# A minibinder for maize 65-kDa microtubule-associated protein 3

A tryptophan ends the target chain, its broad indole ring lying just beyond a helical surface of leucines, methionines and charged side chains. The target is 65-kDa microtubule-associated protein 3 from Zea mays, possibly a single domain of it, and the binder is a 66-residue, three-helix protein. All structures and changes in binding described here are computed, not measured.

Target: MDQFVDVIEQIKKVASEIRPSDFVPFIIPVDQSDLSLRKLDELTKELQSLQKEKSDRLKQVMEHLSTLHLLCEVLGVDFKQTVYEVHPSLGEADGSKNLSNSTIERLASAVNRLRELKVQRMQKLQDLASSMLELW

Starting binder: SLKGLSKEEQIEVLFSGEYDGPLLEAAEAIIDAFEDSLVGDDDEKKELLKKVKKEVKEIFEDDDDN

The two are predicted to dock like this:
């Protein structure tokens, strides 16, 4: 019984991080020990699948955050504020991070916007320097 | 980083596309190089420097993070 509660609680936690608007159905076996052992194995495999998906999403988020941090340093933009505007959970050290598709898409969009801003500012600075060299 | 480089070397790094440091430092290097290239203190040179400083300021003020 403790094993069922533990696995189901872990499933709920991981599911809420990946799909925070979704609710994972909670099913408790009402029947025989053989059926209970099969159900526990099914839930354990589901948990393993969700943990793999969370790991993949977290890797993607951390790569985007690393890129975003570098761009913020180059542009003189507040990294912590930029991350907070994507989703507050991404800036919290001890909290569950929101790893939903919406959050990952907003994070990638922020990275792309700052890449475009960097290119635009660098081009303007290079154009200005070129104009000055022609006057020299 | 642009520290330790001559002003000419700083401009060459900016044109190379290899610069990945703070863009404000790049802007300051451009202004300093332009100021050093001006001969004399006449009003025409002062107006040109003022215009360059204004253009640099506008590059950083007109950028949005929409």
């Amino acid at each position: 019984m403790d094993q069922f509660v533990d696995v189901i609680e872990q499933i709920k936690k991981v599911a809420s991080e990946i799909r925070p608007s979704d609710f994972v159905p909670f099913i408790i076996p009402v029947d025989q020990s053989d059926l209970s052992l099969r159900k526990l194995d099914e839930l354990t495999k589901e948990l393993q699948s969700l943990q793999k998906e969370k790991s993949d999403r977290l890797k993607q988020v951390m790569e985007h955050l690393s890129t975003l941090h570098l761009l913020c340093e180059v542009l003189g933009v507040d990294f912590k504020q930029t991350v907070y505007e994507v989703h507050p959970s991404l800036g919290e050290a001890d909290g569950s991070k929101n790893l939903s598709n919406s959050t990952i898409e907003r994070l990638a969009s922020a990275v792309n916007r700052l890449r475009e801003l960097k290119v635009q500012r660098m081009q303007k600075l290079q154009d200005l320097a070129s104009s000055m060299l022609e006057l020299w | 980083s642009l520290k330790g480089l001559s002003k000419e070397e700083q401009i060459e790094v900016l044109f190379s596309g290899e610069y990945d440091g703070p863009l404000l430092e790049a802007a300051e290097a451009i202004i300093d190089a332009f100021e050093d290239s001006l001969v004399g203190d006449d009003d025409e040179k002062k107006e040109l420097l003022k215009k360059v400083k204004k253009e640099v300021k506008e590059i950083f003020e007109d950028d949005d993070d929409n």

In the starting model, the binder's first helix meets target Q126, A129 and L133. Its second runs from target V74 to the terminal W136, and its third lies against R121, K124 and L125. Each variant is compared with the parent sequence, the best design up to that point.

## D36→E

The predicted verdict on D36→E is unchanged binding. Neither acid makes steady contact with the target from this position in the binder's second helix, so the extra methylene has little to act on. The swap is not kept.

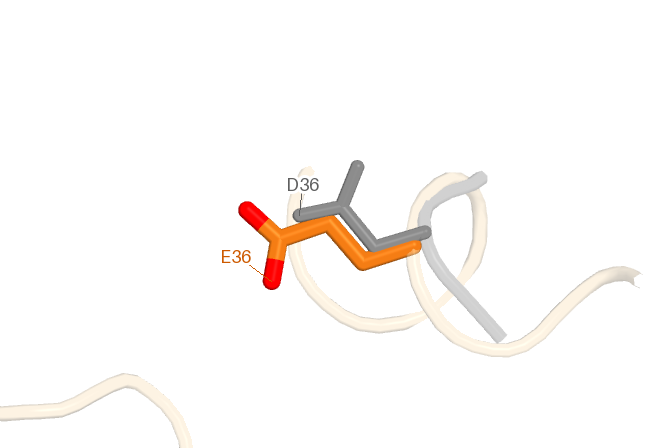
D36→E, with no target residue near enough to draw; close-ups show old side chains in gray, new ones in orange and target residues in blue. Only one of the repeated predictions is pictured each time, with dashes for its possible hydrogen bonds; a bond that most other predictions lack is treated as absent in the text.

## D63→E

Modelled binding after D63→E remains comparable. In the third helix, aspartate rests against target L117 and R121 and forms a salt bridge with the arginine, whereas glutamate only grazes R121. The bridge therefore seems dispensable, as solvent-exposed ion pairs often are. The parent stays.

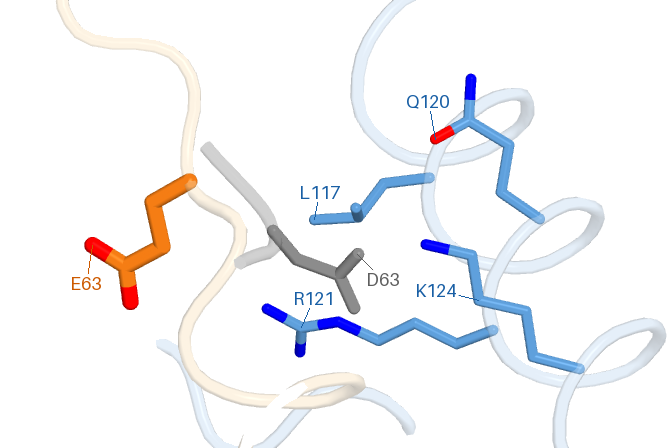
D63→E beside target L117, Q120, R121 and K124.

## N66→P

Next to the parent sequence, the N66→P variant is predicted to bind about equally well. The binder's last residue gives up a glancing contact with target R113, apparently too slight to matter. Proline is not adopted.

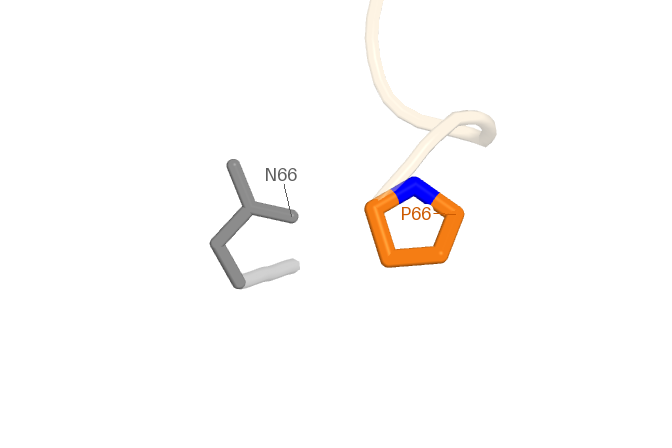
N66→P, with the old binder laid onto the new pose and no target residue within drawing range.

## F34→M

F34→M is expected to leave the binder holding the target about as tightly. Both side chains reach from the second helix to target M132 and W136, suggesting that a flexible nonpolar chain can stand in for the ring. Elsewhere, binder I11 replaces I30 against M132, while L23 gains target L125 and K45 gains L135. Phenylalanine remains.

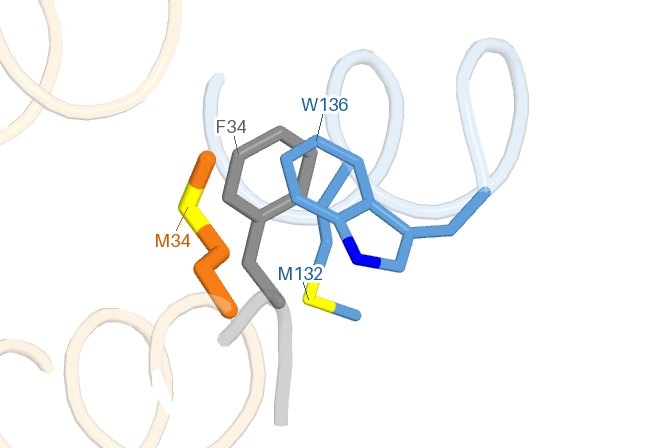
F34→M with target M132 and W136.

## E55→K/D64→N

The E55→K/D64→N variant keeps its predicted affinity. Both positions belong to the third helix. Residue 55 brushes target L128 with either charge, and residue 64 finds no steady partner as acid or amide. Neither swap is carried forward.

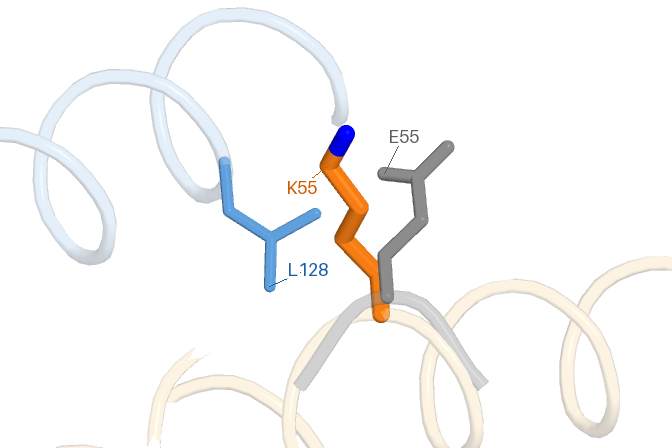
E55→K near target L128.

## N66→S

With N66→S, the target is expected to be held about as tightly. Like proline, serine loses the faint contact with target R113, further evidence that the binder's tail contributes little. The parent is unchanged.

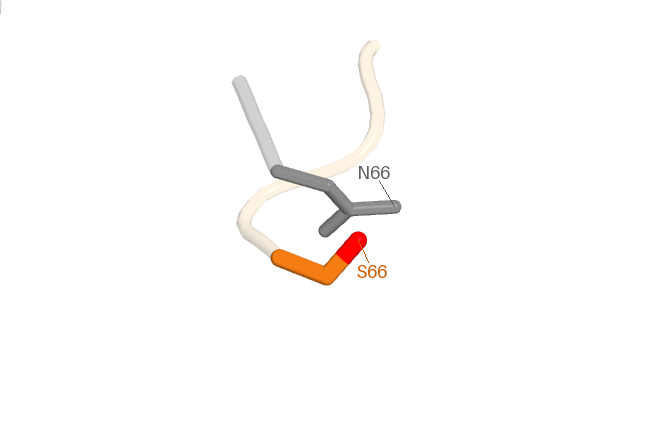
N66→S, with the old binder superposed on the new pose and no target residue close enough to show.

## E55→K

For E55→K alone, the prediction is unaffected binding. Lysine settles against target L128, which glutamate only skims. Both have methylene groups that can lie along a leucine, which may explain the indifference to charge. Glutamate stays.

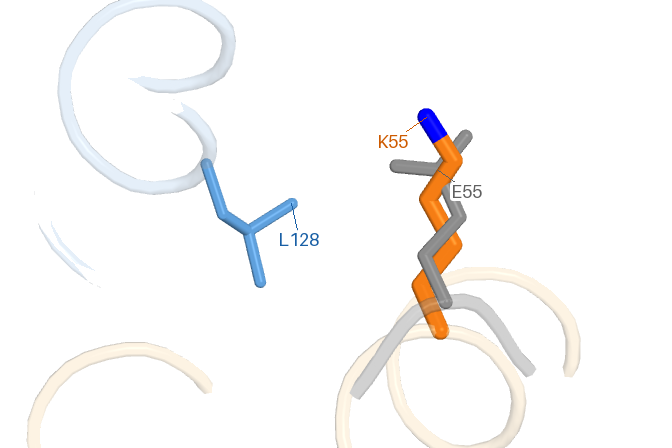
E55→K alongside target L128.

## S37→M

Computed binding after S37→M stays comparable. Serine, in the second helix, touches target W136 and hydrogen-bonds to it. Methionine gives up that bond but spreads across M132, L135 and W136, while binder A33 takes over from I30 against M132. Added nonpolar contact may offset the lost bond, and the swap is set aside.

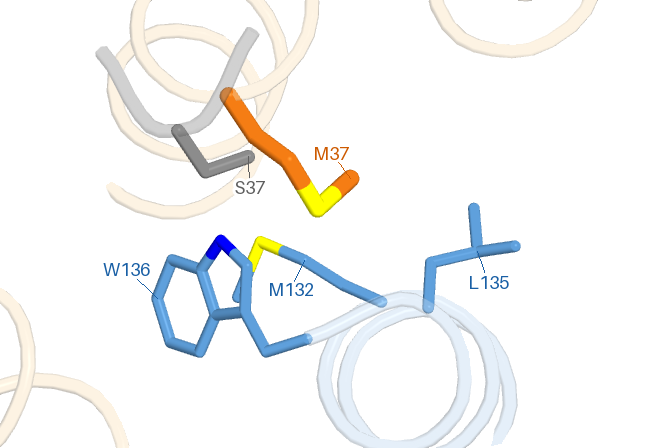
S37→M among target M132, L135 and W136.

## P22→W

Against the parent sequence, the P22→W variant is predicted to bind worse. Proline sits in the loop before the second helix, lightly touching target E73 and V74. The variant cannot be placed reliably on the target, so its contacts offer no explanation. Proline's rigidity may help position neighboring L23, whose backbone hydrogen-bonds to that of V74. It is retained.

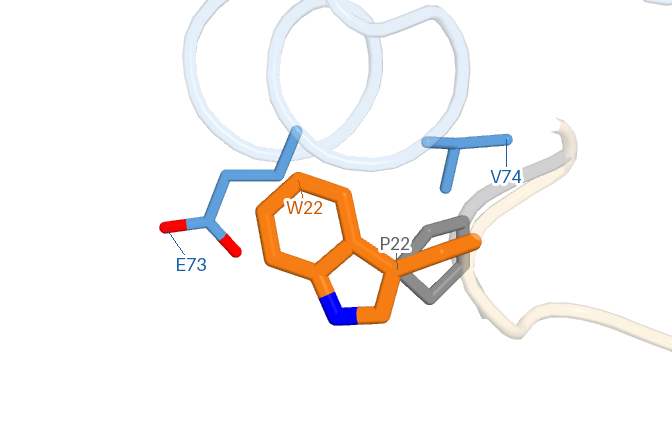
P22→W near target E73 and V74.

## D63→E/D64→N

D63→E/D64→N should, by prediction, leave the binder's grip much the same. E63 rests on target L117 without the salt bridge to R121, while N64 grazes that arginine, which D64 did not. Again the ion pair appears optional, and the parent stands.

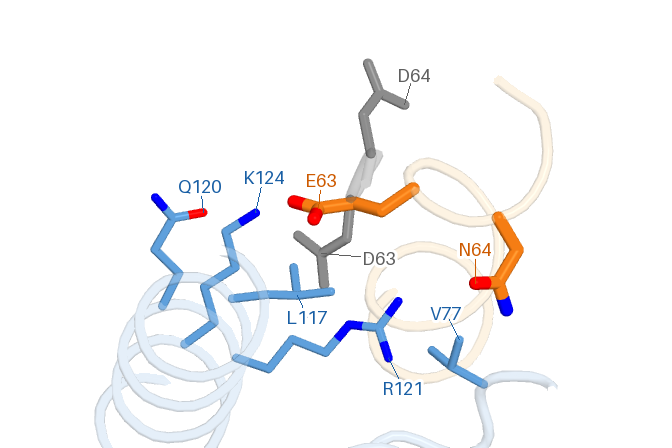
D63→E/D64→N with target V77, L117, Q120, R121 and K124.

## I30→M

The I30→M variant gains predicted affinity. Isoleucine, in the second helix, contacts target L125, L128, A129 and M132, whereas methionine keeps only A129 and M132. Around it, binder I11 gains L133, A27 gains L125, L23 moves from R121 to M122, and F15 leaves A129. The benefit may come from an unbranched side chain letting the helices settle differently. This variant becomes the parent sequence.

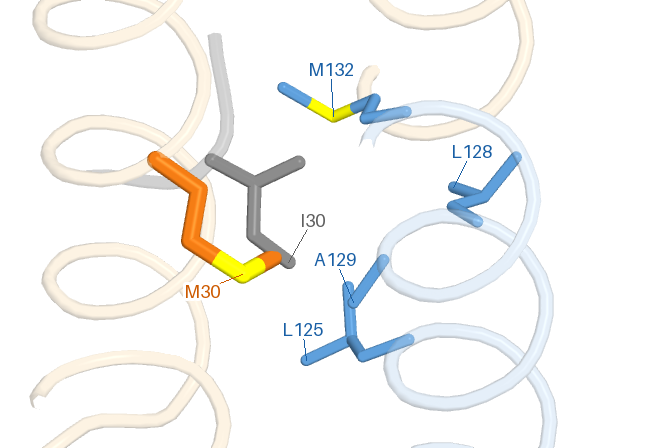
I30→M facing target L125, L128, A129 and M132.

## D20→W

With D20→W in place, the target is predicted to be held more tightly. Aspartate, in the loop after the first helix, hardly reaches target L70 and V74. Tryptophan lies against L70, L71 and K118, and a large ring plausibly suits these leucines and the lysine's hydrocarbon stem better than a small charged group does.

Farther off, binder F15 regains A129, and F34 adds L133 and a backbone hydrogen bond to W136, although A33 and S37 no longer pack against that tryptophan. W20 joins M30 in the parent sequence.

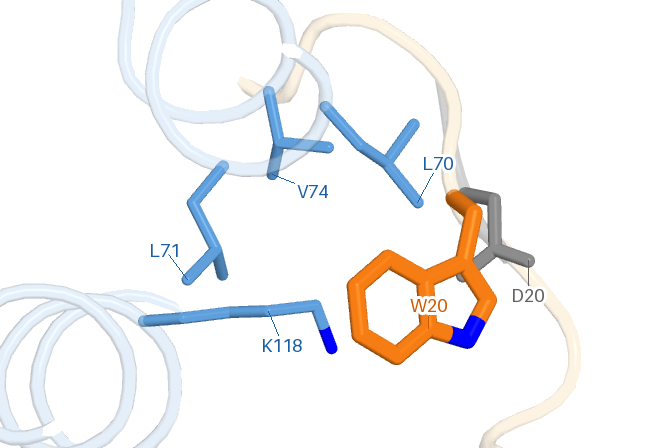
D20→W with target L70, L71, V74 and K118.

## F34→V/E44→R

The predicted verdict on F34→V/E44→R is much poorer binding. Valine keeps target M132 but loses L133 and W136, including the backbone hydrogen bond. In the third helix, arginine abandons glutamate's contact with L135. Binder S37 also loses its bond to W136, and contacts shift around target M122, L125 and L128.

Since methionine was tolerated at 34, valine may be too short, but neither swap was tried alone and either could be responsible. Both are dropped.

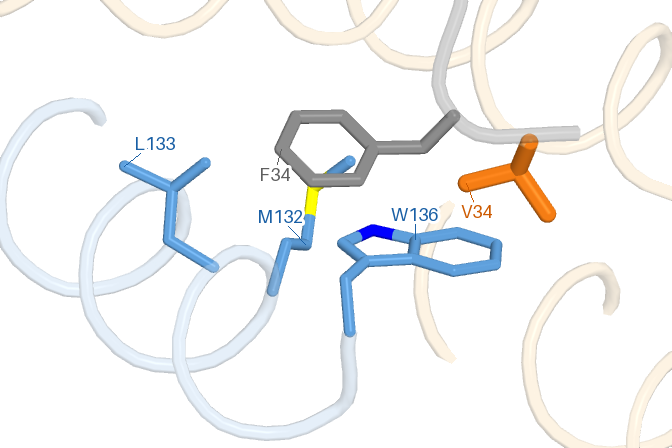
F34→V beside target M132, L133 and W136.

## E55→N

Modelled binding after E55→N deteriorates sharply. In this parent, glutamate lies against target L128, while the variant yields no trustworthy complex. Lysine was tolerated in the starting design, so loss of negative charge is an unlikely explanation. Asparagine is shorter and a poorer helix former than either, and both traits could matter. E55 is kept.

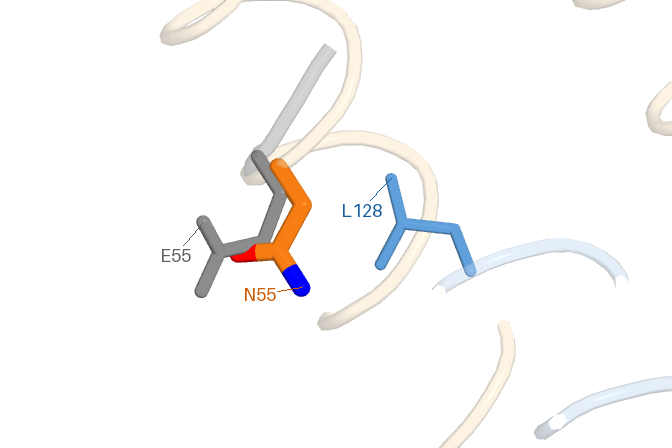
E55→N near target L128, with the variant laid onto the earlier design's pose.

## K45→L

Compared with the parent sequence, the K45→L variant is predicted to bind far worse. Lysine reaches from the third helix to target L135 and W136. Leucine might seem a natural partner for them, yet no dependable binding arrangement emerges. Lysine's reach, or its charge near the target's terminal carboxylate, may matter, though the contacts do not establish this. K45 stays.

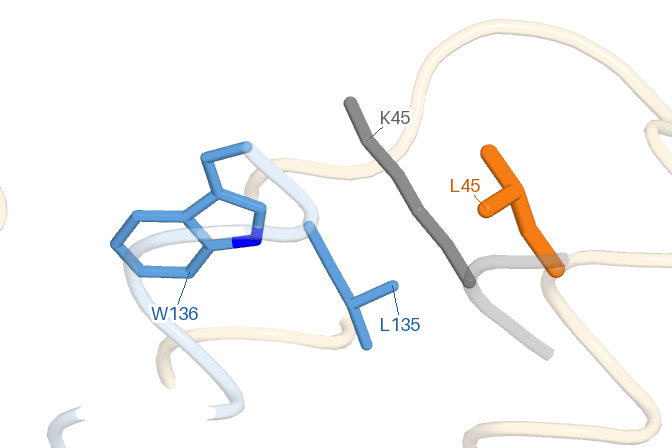
K45→L next to target L135 and W136.

## E12→A

E12→A is expected to leave the binder attached about as firmly. Neither side chain steadily engages the target from this spot in the first helix, so trimming it has little apparent effect. The swap is not taken up.

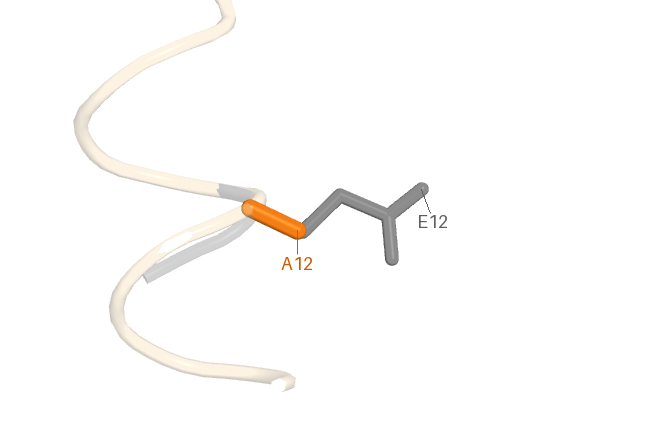
E12→A, with no target residue near enough to appear.

## M30→I/D64→N

The M30→I/D64→N variant gains predicted affinity and becomes the parent sequence. Methionine contacts target A129 and M132, but the restored isoleucine only brushes M132, and residue 64 has no steady partner before or after. Binder A27 loses L125, and F34 loses its backbone bond to W136.

These contacts do not explain the gain, and neither swap can be credited alone. Methionine was favored at 30 before W20 arrived, so the preference there may depend on the rest of the binder.

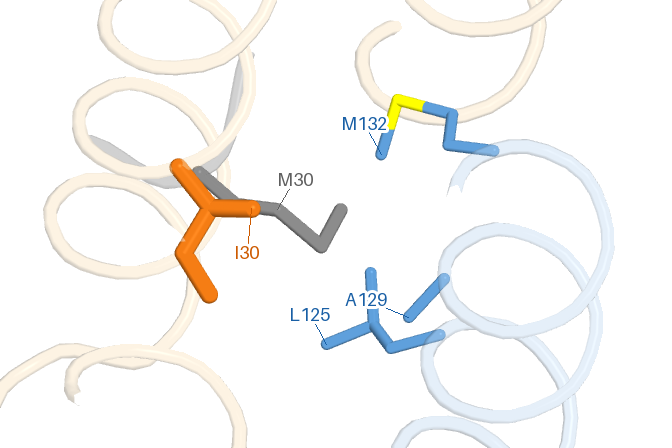
M30→I with target L125, A129 and M132.

## The resulting design

That last variant is the best overall. It differs from the start by D20→W/D64→N, has a confidently modelled interface, and is predicted to bind far better than the starting binder.

Final binder: SLKGLSKEEQIEVLFSGEYWGPLLEAAEAIIDAFEDSLVGDDDEKKELLKKVKKEVKEIFEDDNDN

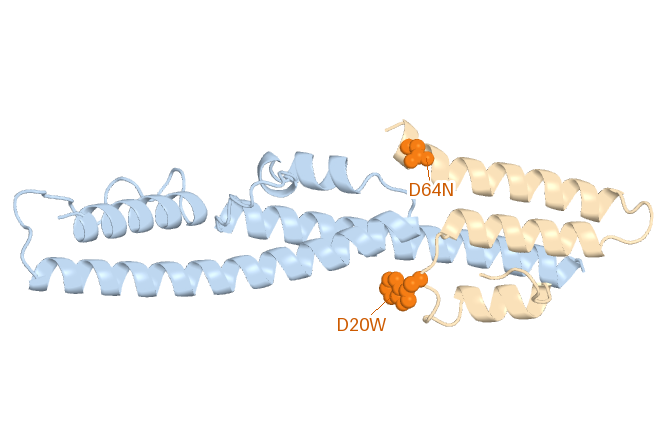
The whole final complex, with the target pale blue, the binder pale orange and side chains that differ from the start as orange spheres.

## What the target asks of a binder

The predictions favor nonpolar coverage of both ends of the site. At one end, binder W20 covers target L70, V74 and K118, while L23 touches V74 and M122 and keeps a backbone hydrogen bond to V74. At the other, F34 meets target M132, L133 and W136, with methionine an acceptable substitute in the starting design. Binder K7, S37, L38, K45 and L49 also surround W136, and E44 and K45 flank L135.

Between these ends, binder I11, L14, F15, L48, V52, I59 and F60 cover the target helix from R121 to L133. None was varied, so the case for hydrophobic side chains there rests on modelled contacts alone. Position 55 appears to need a long, helix-friendly side chain of either charge beside target L128, and position 30 takes isoleucine or methionine according to context.

The models argue against tryptophan in place of P22, leucine in place of K45, asparagine at 55, and the F34→V/E44→R pair. The swaps tried at binder positions 12, 36, 63 and 66 make little predicted difference, even when the salt bridge to target R121 is lost.